# Designing a minibinder for a bacterial four helix bundle protein

The target was a four helix bundle protein from bacteria.

Target sequence: MARDFRKIIAWQKADDYVIEVYRLTGKLFPPEERFGLISQIRSAAVSVAANIAEGSGRESLQDFRRFVFQAQGSLSEVEYYLHLANRLGYVKEEEFLRLESERAEVGRTVQGFIYWLDSQIRIGRTS

Starting binder sequence: DEEKEFQEFLASDDFKEAVDAMMEFLADPDSDPADPKQRIAYLKSKGFSDKTIALFMRFKEEQQ

Backbone model:
């Protein structure tokens, strides 16, 4: 049976972070970025939560683990896009550091979930 | 309250360090990841407080 991704702390944090990304890109980014950097950073942020959710529907914990690593890749994309937004002057240093701190928190809970997955695989659990 | 404390823990360096320690524990082929006594003992050996250990065990239990 598929695991309920809503109970996964990493998913909860990623989902909350998506909301923050939408709010701040709508507030701080210029309208000409609507189909550029706004679209790109929102897509990357959504992909963090979406990959965890998709992995939860897979048959094996090994497959689940692969999707959680894809979520880590999407977090790295968000890290780059925040860096770029700061360099372009859309996000000032104080807001940049706050957004990066929140991204890092999501990353830490993703790492915690990978630990949980690896412990279950080591125990011999299949799903 | 307890929920606020848990959320602060998840945002903390202690949580990150506890995850790293547990990954080290898991890498030892002689470890038993199903044994909570071994997990607790390992975290104590790394210097984590009883409070931090309890919060980390809550994190692990909530993933089940």
């Amino acid at each position: 049976m598929a695991r309920d991704f809503r109970k996964i702390i990493a998913w909860q944090k990623a989902d909350d972070y998506v909301i923050e990304v939408y709010r701040l890109t709508g507030k701080l980014f210029p309208p000409e970025e609507r189909f550029g950097l706004i679209s790109q950073i929102r897509s990357a942020a959504v992909s963090v939560a979406a990959n965890i959710a998709e992995g939860s529907g897979r048959e094996s914990l090994q497959d689940f683990r692969r999707f959680v690593f894809q979520a880590q890749g999407s977090l790295s994309e968000v890290e780059y896009y925040l860096h770029l937004a700061n360099r372009l002057g859309y996000v000032k240093e104080e807001e940049f550091l706050r957004l990066e701190s929140e991204r890092a928190e999501v990353g830490r809970t993703v790492q915690g979930f990978i630990y949980w997955l690896d412990s279950q695989i080591r125990i011999g659990r299949t799903s | 309250d307890e929920e606020k404390e848990f959320q602060e823990f998840l945002a903390s360096d202690d949580f990150k360090e506890a995850v790293d320690a547990m990954m080290e524990f898991l890498a030892d082929p002689d470890s038993d990841p199903a044994d909570p006594k071994q997990r607790i003992a390992y975290l104590k050996s790394k210097g984590f407080s009883d409070k931090t250990i309890a919060l980390f065990m809550r994190f692990k239990e909530e993933q089940q």

All structures and outcomes here come from computational predictions assessed at the interface, and none were measured.

## Around the target's Y115

The first variant made the change R39→H in the binder's third helix, where the arginine only grazed target Y115. Predicted affinity increased, and this variant became the baseline. H39 had no lasting contact with the target, but binder K60 gained a hydrogen bond to Y115, while binder Q63 lost its packing against target F113. The benefit may have been indirect, with the shorter side chain letting its neighbours settle around the tyrosine.

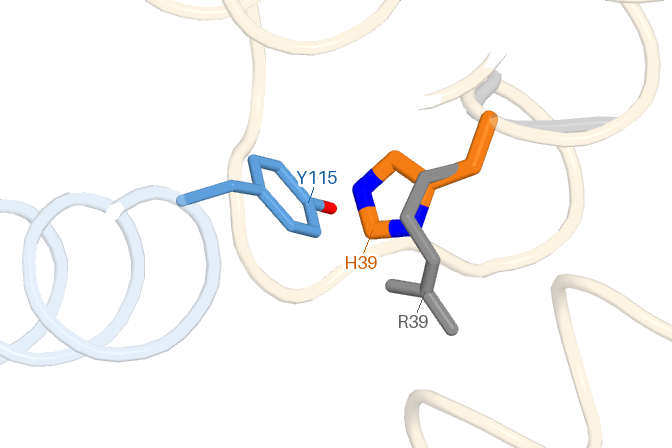
R39→H beside target Y115, with the old side chain in gray, the new one in orange and the target in blue. The close-ups each come from a single predicted structure, whose polar contacts are dashed; the description keeps to bonds found in a majority of the models.

M22→L/M23→F replaced neighbouring methionines in the binder's second helix. Both had rested against target Y115, and M23 also reached I114. The modelled interface deteriorated sharply. L22 merely brushed target I123, and F23 lay against D118, S119 and R122, further along the target helix. Binder K60 also lost its hydrogen bond to Y115. The pair apparently disturbed the fit around the tyrosine, though neither change could be blamed alone.

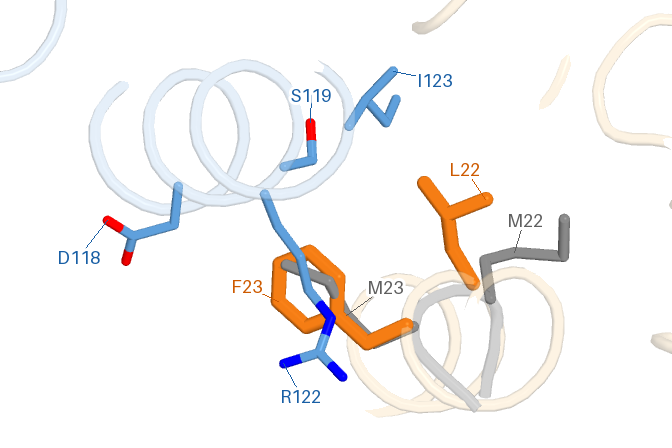
M22→L/M23→F near target D118, S119, R122 and I123, with the old binder laid onto the new pose.

In L10→M/M22→Q, the first-helix leucine had lightly touched target I9, K13, E105, R108 and T109, while M22 had packed against Y115. This variant was expected to be a much weaker binder. The pose shifted: M10 settled against target I9, T109, G112 and F113, and Q22 only skimmed W116 and Q120. Binder Q7 lost its hydrogen bond to target K13, and binder F15 left target R108. The new packing evidently did not make up for what was displaced.

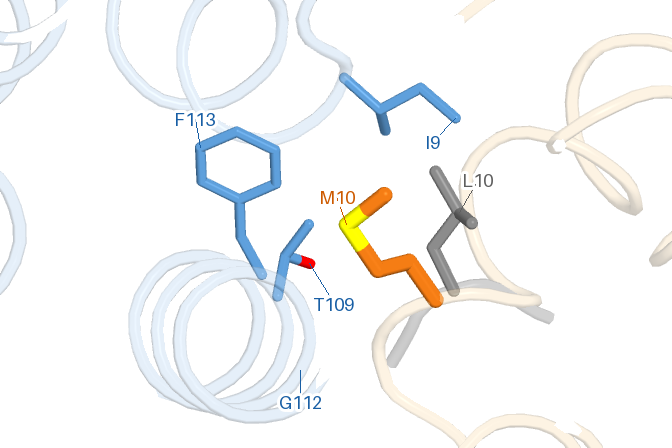
L10→M with target I9, T109, G112 and F113, with the old binder laid onto the new pose.

## The edges of the interface

S31→D/Q63→I changed two widely separated binder positions. S31, in a loop, had hydrogen-bonded to target R122 through backbone and side chain. Q63, in the fourth helix, had packed against target W116 and made a backbone hydrogen bond to R3. By the model, the variant was far less likely to bind, and no reliable pose emerged. Aspartate might seem a natural partner for arginine, but it could have upset the loop's geometry, or the branched isoleucine could have fitted poorly.

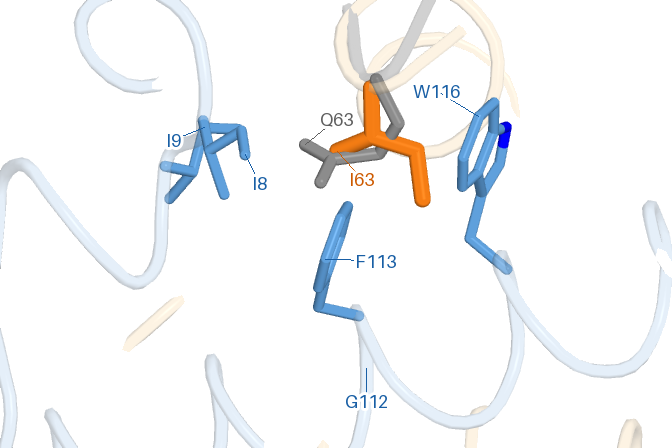
Q63→I near target I8, I9, G112, F113 and W116, with the variant laid onto the earlier pose.

Next came F6→A/D13→E. F6, in the binder's first helix, had leaned on target I9, whereas D13, in the second, had no consistent contact. Predicted affinity fell steeply. A6 hardly reached I9, E13 stayed clear of the target, and binder P33 lost contact with target S119. Removing a large hydrophobic ring from I9 was the likelier cause, although the changes were not tested separately.

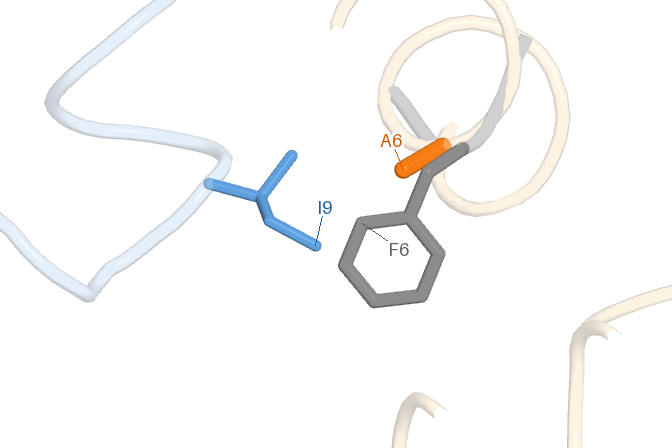
F6→A beside target I9, with the old binder laid onto the new pose.

K16→R/P29→L altered a second-helix lysine that lay against target R108 and a loop proline whose backbone hydrogen-bonded to target R122. The result was expected to be a weaker binder. R16 still packed against R108, but L29 lost the hydrogen bond and only grazed R122. Proline restricts backbone motion, so it may have held the loop in a shape suited to that arginine.

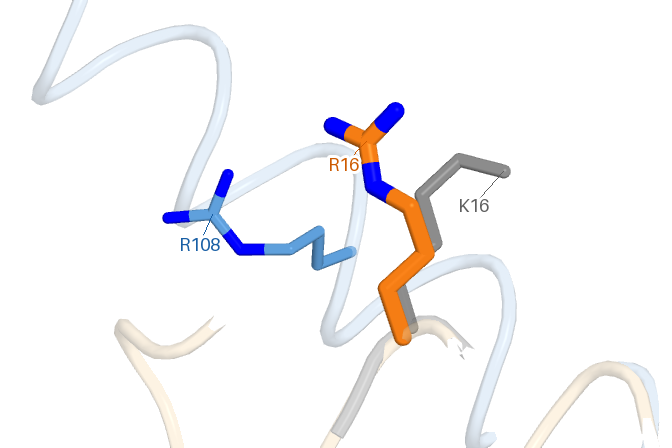
K16→R beside target R108.

The variant A11→S/Q63→Y changed a first-helix alanine that sat against target E105, with a backbone hydrogen bond to R108, and the glutamine that met target R3 and W116. The modelled interface deteriorated badly, leaving no dependable pose. Serine is more polar than alanine and less favourable in helices, and tyrosine is much bulkier than glutamine. Both replacements of Q63 had now accompanied large losses, but each came with another change.

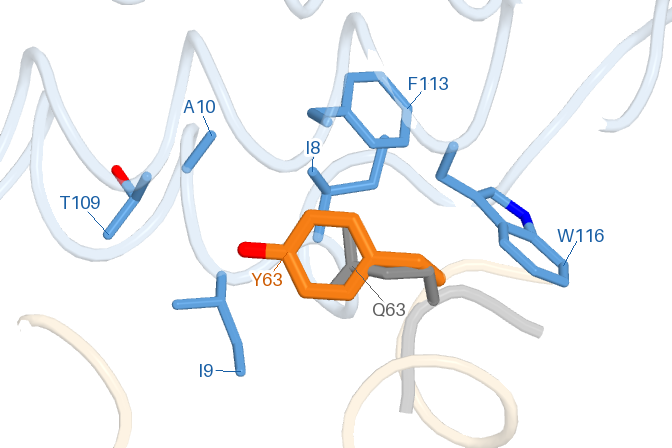
Q63→Y near target I8, I9, A10, T109, F113 and W116.

## The surface from I9 to R108 and G112

F15→N was a single change in the binder's second helix, where the phenylalanine had packed against target R108 and T109. Predicted affinity dropped sharply, and the binder could no longer be placed with confidence. An aromatic ring can cover an arginine's long side chain and a threonine's methyl group. Small, polar asparagine probably could not replace that surface.

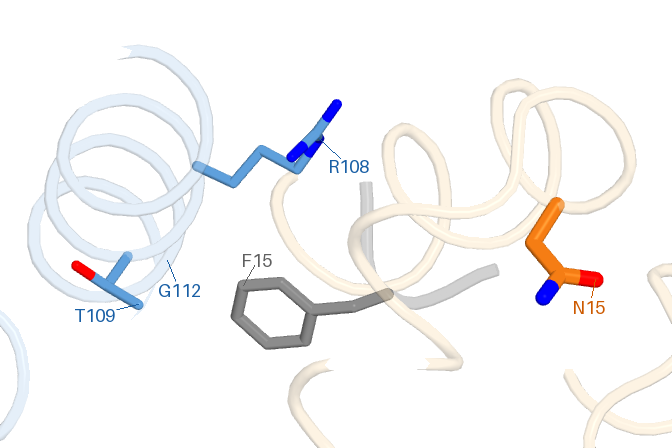
F15→N near target R108, T109 and G112, with the variant laid onto the earlier pose.

F15→Y added a hydroxyl to the same ring beside target R108 and T109. By the model, this variant was less likely to bind, though the loss was smaller than with asparagine. Y15 kept the packing and added a hydrogen bond to the backbone of R108. That bond may not have repaid the cost of taking the hydroxyl out of water and fitting it into a snug site.

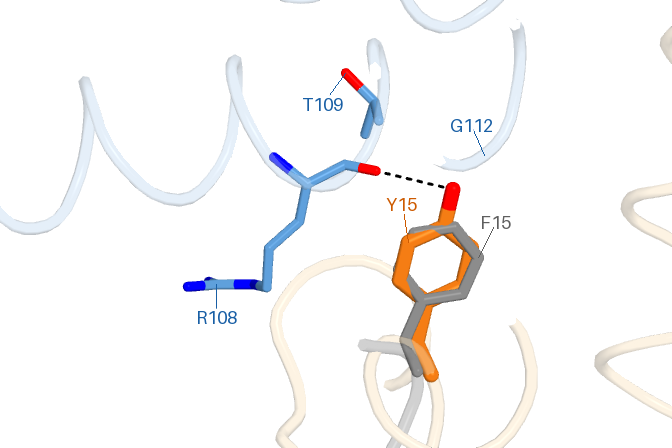
F15→Y with target R108, T109 and G112.

With A11→Y/F59→E, the changes fell on the alanine next to target E105 and R108 and on a fourth-helix phenylalanine that covered target I9 and G112. The variant was expected to be a far weaker binder, and it had no reliable pose. Glycine has no side chain, leaving room for a ring to approach the helix, and a charged glutamate probably suited that nonpolar spot poorly. The bulk of Y11 could also have contributed.

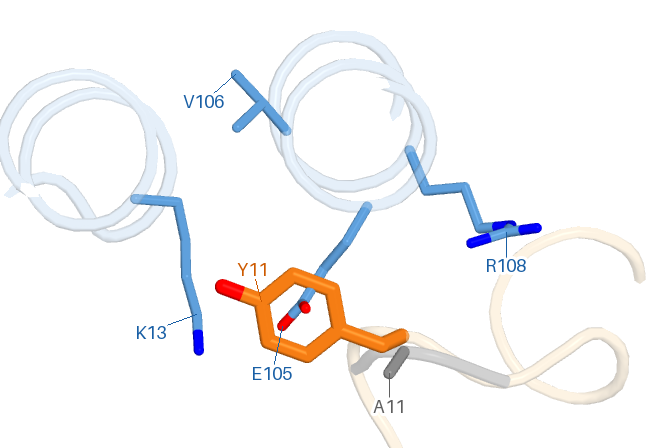
A11→Y near target K13, E105, V106 and R108, with the variant laid onto the earlier pose.

F6→Y/A11→K returned to the binder's first helix, where F6 had rested on target I9 and A11 had met E105 and R108. Predicted affinity decreased. K11 kept the alanine's contacts without forming a salt bridge to E105, so a longer side chain could fit there. Y6 made only glancing contact with I9, and binder P33 came away from target S119. As with alanine at position 6, poorer packing on I9 was a plausible cause.

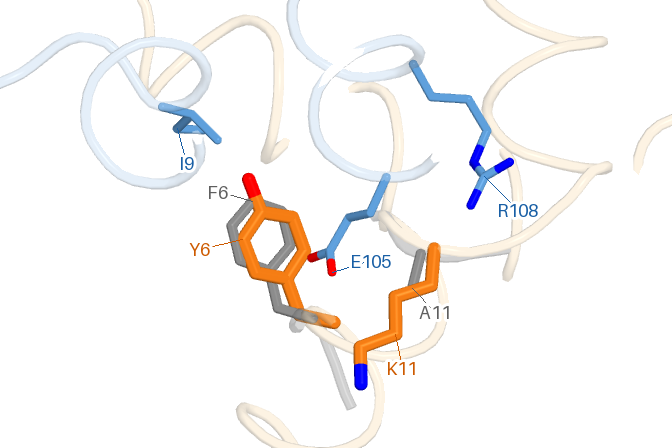
F6→Y/A11→K with target I9, E105 and R108.

In S12→Q/F59→Y, the loop serine had just brushed target R108, and F59 had packed against target I9 and G112. The modelled interface deteriorated. Q12 remained peripheral, while Y59 kept the packing and hydrogen-bonded to the backbone of G112 and F113. Binder M23 lost contact with target I114. Although the tyrosine's effect was not isolated, the result echoed F15→Y, where extra hydrogen bonding also came without a predicted gain.

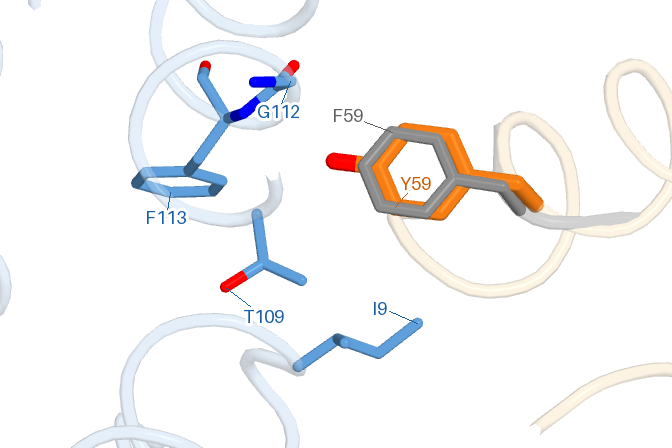
F59→Y with target I9, T109, G112 and F113.

## From Y115 to R122

L26→F/D28→S changed the end of the binder's second helix and the following loop. L26 had nestled against target Y115, D118 and S119, and both binder residues had made backbone hydrogen bonds to target R122. The model judged the variant much less likely to bind and found no convincing pose. A rigid ring may have been too large for the leucine's space, or losing the aspartate may have reshaped the loop.

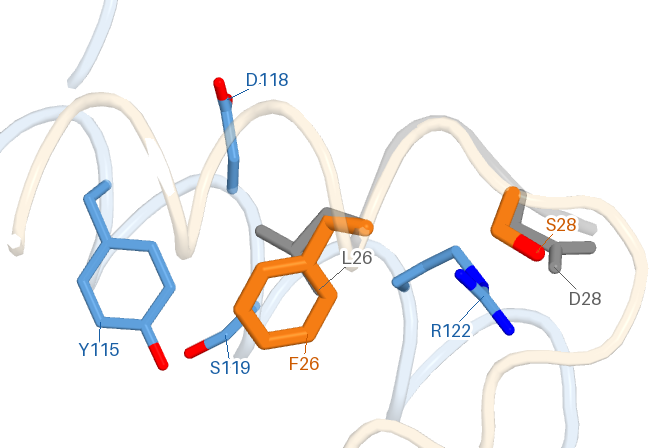
L26→F/D28→S near target Y115, D118, S119 and R122, with the variant laid onto the earlier pose.

M23→F/K60→L approached target Y115 from two binder helices. M23 had packed against I114 and Y115, and K60, in the fourth helix, had both packed against Y115 and hydrogen-bonded to it. Predicted affinity increased, making this the new baseline. F23 kept the methionine's partners, and L60 kept the packing without the hydrogen bond. Binder H39 now packed against and hydrogen-bonded to Y115, binder L26 gained packing on target R122, and binder F56 withdrew from Y115.

The tyrosine seemed to suit hydrophobic neighbours, with histidine supplying a polar partner. Neither change could take sole credit, and M23→F had fared very differently alongside M22→L with K60 still present.

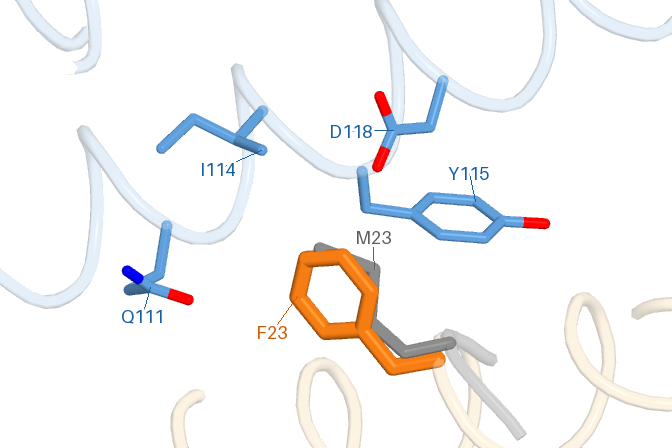
M23→F with target Q111, I114, Y115 and D118.

F56→M/L60→A changed the binder's fourth helix, where F56 no longer had a stable target contact and L60 lay against target Y115. This variant was expected to be a weaker binder. M56 reached Y115, but A60 lost it and only skimmed target W116. Alanine was probably too short to cover the ring, and the methionine's new contact apparently did not compensate.

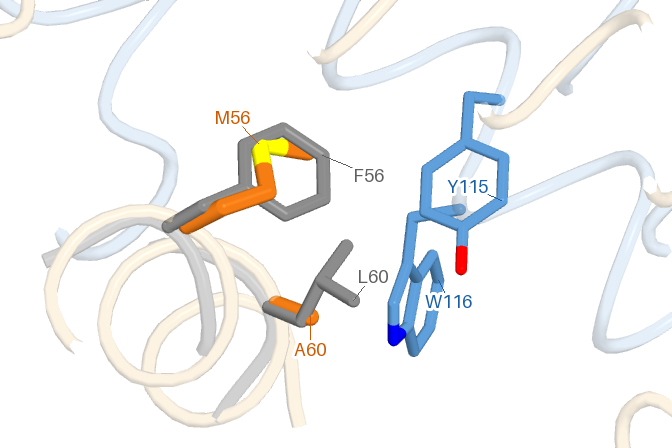
F56→M/L60→A with target Y115 and W116.

D1→S/M22→L paired a change at the binder's N terminus, which had no steady contact, with one at the methionine against target Y115. Predicted affinity was essentially unchanged, so the baseline stayed. S1 remained free of the target, and L22 packed against Y115 as methionine had. Leucine could therefore sit beside F23 in this background, suggesting that the earlier loss depended on the surrounding residues, perhaps position 60.

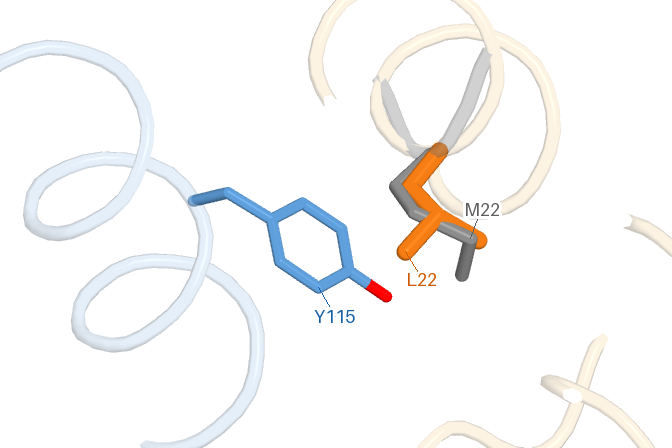
M22→L beside target Y115.

## Near the binder's termini

Q64→L replaced the binder's C-terminal residue, which rested against target W116. By the model, the variant was about as likely to bind as the baseline, and it was not kept. L64 packed against the same tryptophan. At a probably mobile chain end, extra hydrophobicity seemed to offer little.

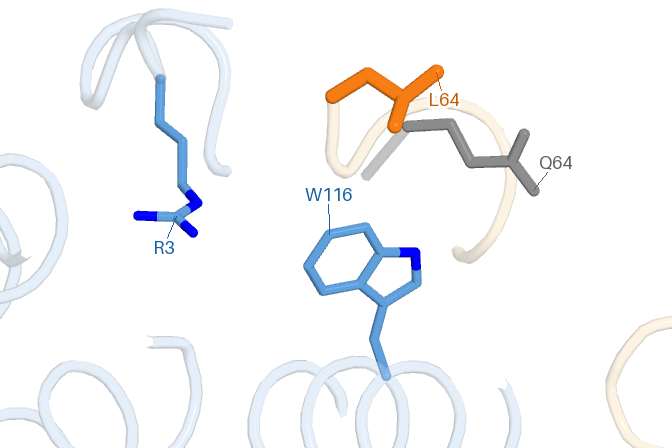
Q64→L with target R3 and W116.

E5→A removed a charge from the binder's first helix, at a position with no persistent target contact. The modelled interface held about steady, and the baseline was retained. A5 did not engage the target either, consistent with a side chain that contributed little to the interface.

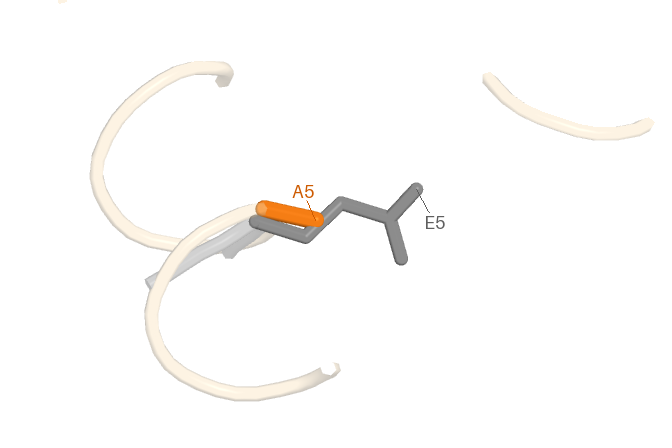
E5→A, with no target residue close enough to be drawn.

## The whole interface

The best design carried R39→H/M23→F/K60→L. It was expected to be a much stronger binder than the starting design, and its interface was predicted with confidence.

Final binder sequence: DEEKEFQEFLASDDFKEAVDAMFEFLADPDSDPADPKQHIAYLKSKGFSDKTIALFMRFLEEQQ

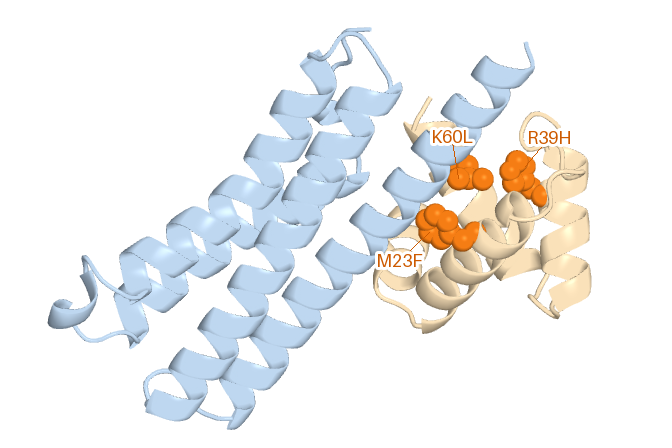
The final complex, with the target in pale blue, the binder in pale orange and the side chains that differ from the start as orange spheres.

The predictions favored enclosing target Y115 with hydrophobic side chains: binder F23, L26 and L60, with methionine or leucine at 22 and H39 as a hydrogen-bonding partner. These positions appeared to depend on one another, so a change that suits one background may not suit the next.

They also favored phenylalanine at binder position 15, against target R108 and T109, and at 6 and 59, against target I9. Small or polar replacements are best avoided there, and even tyrosine accompanied lower predicted affinity at each. The evidence was clearest at 15, which was changed alone.

At the edges, the predictions favored keeping binder D28, P29 and S31 around target R122, A11 beside target E105 and R108, and Q63 beside target R3 and W116, though all were tested only in paired changes. Binder positions 1, 5 and 64 tolerated the replacements tried. Overall, the model preferred close nonpolar packing and an intact loop at R122 to added hydrogen bonds at the aromatic contacts.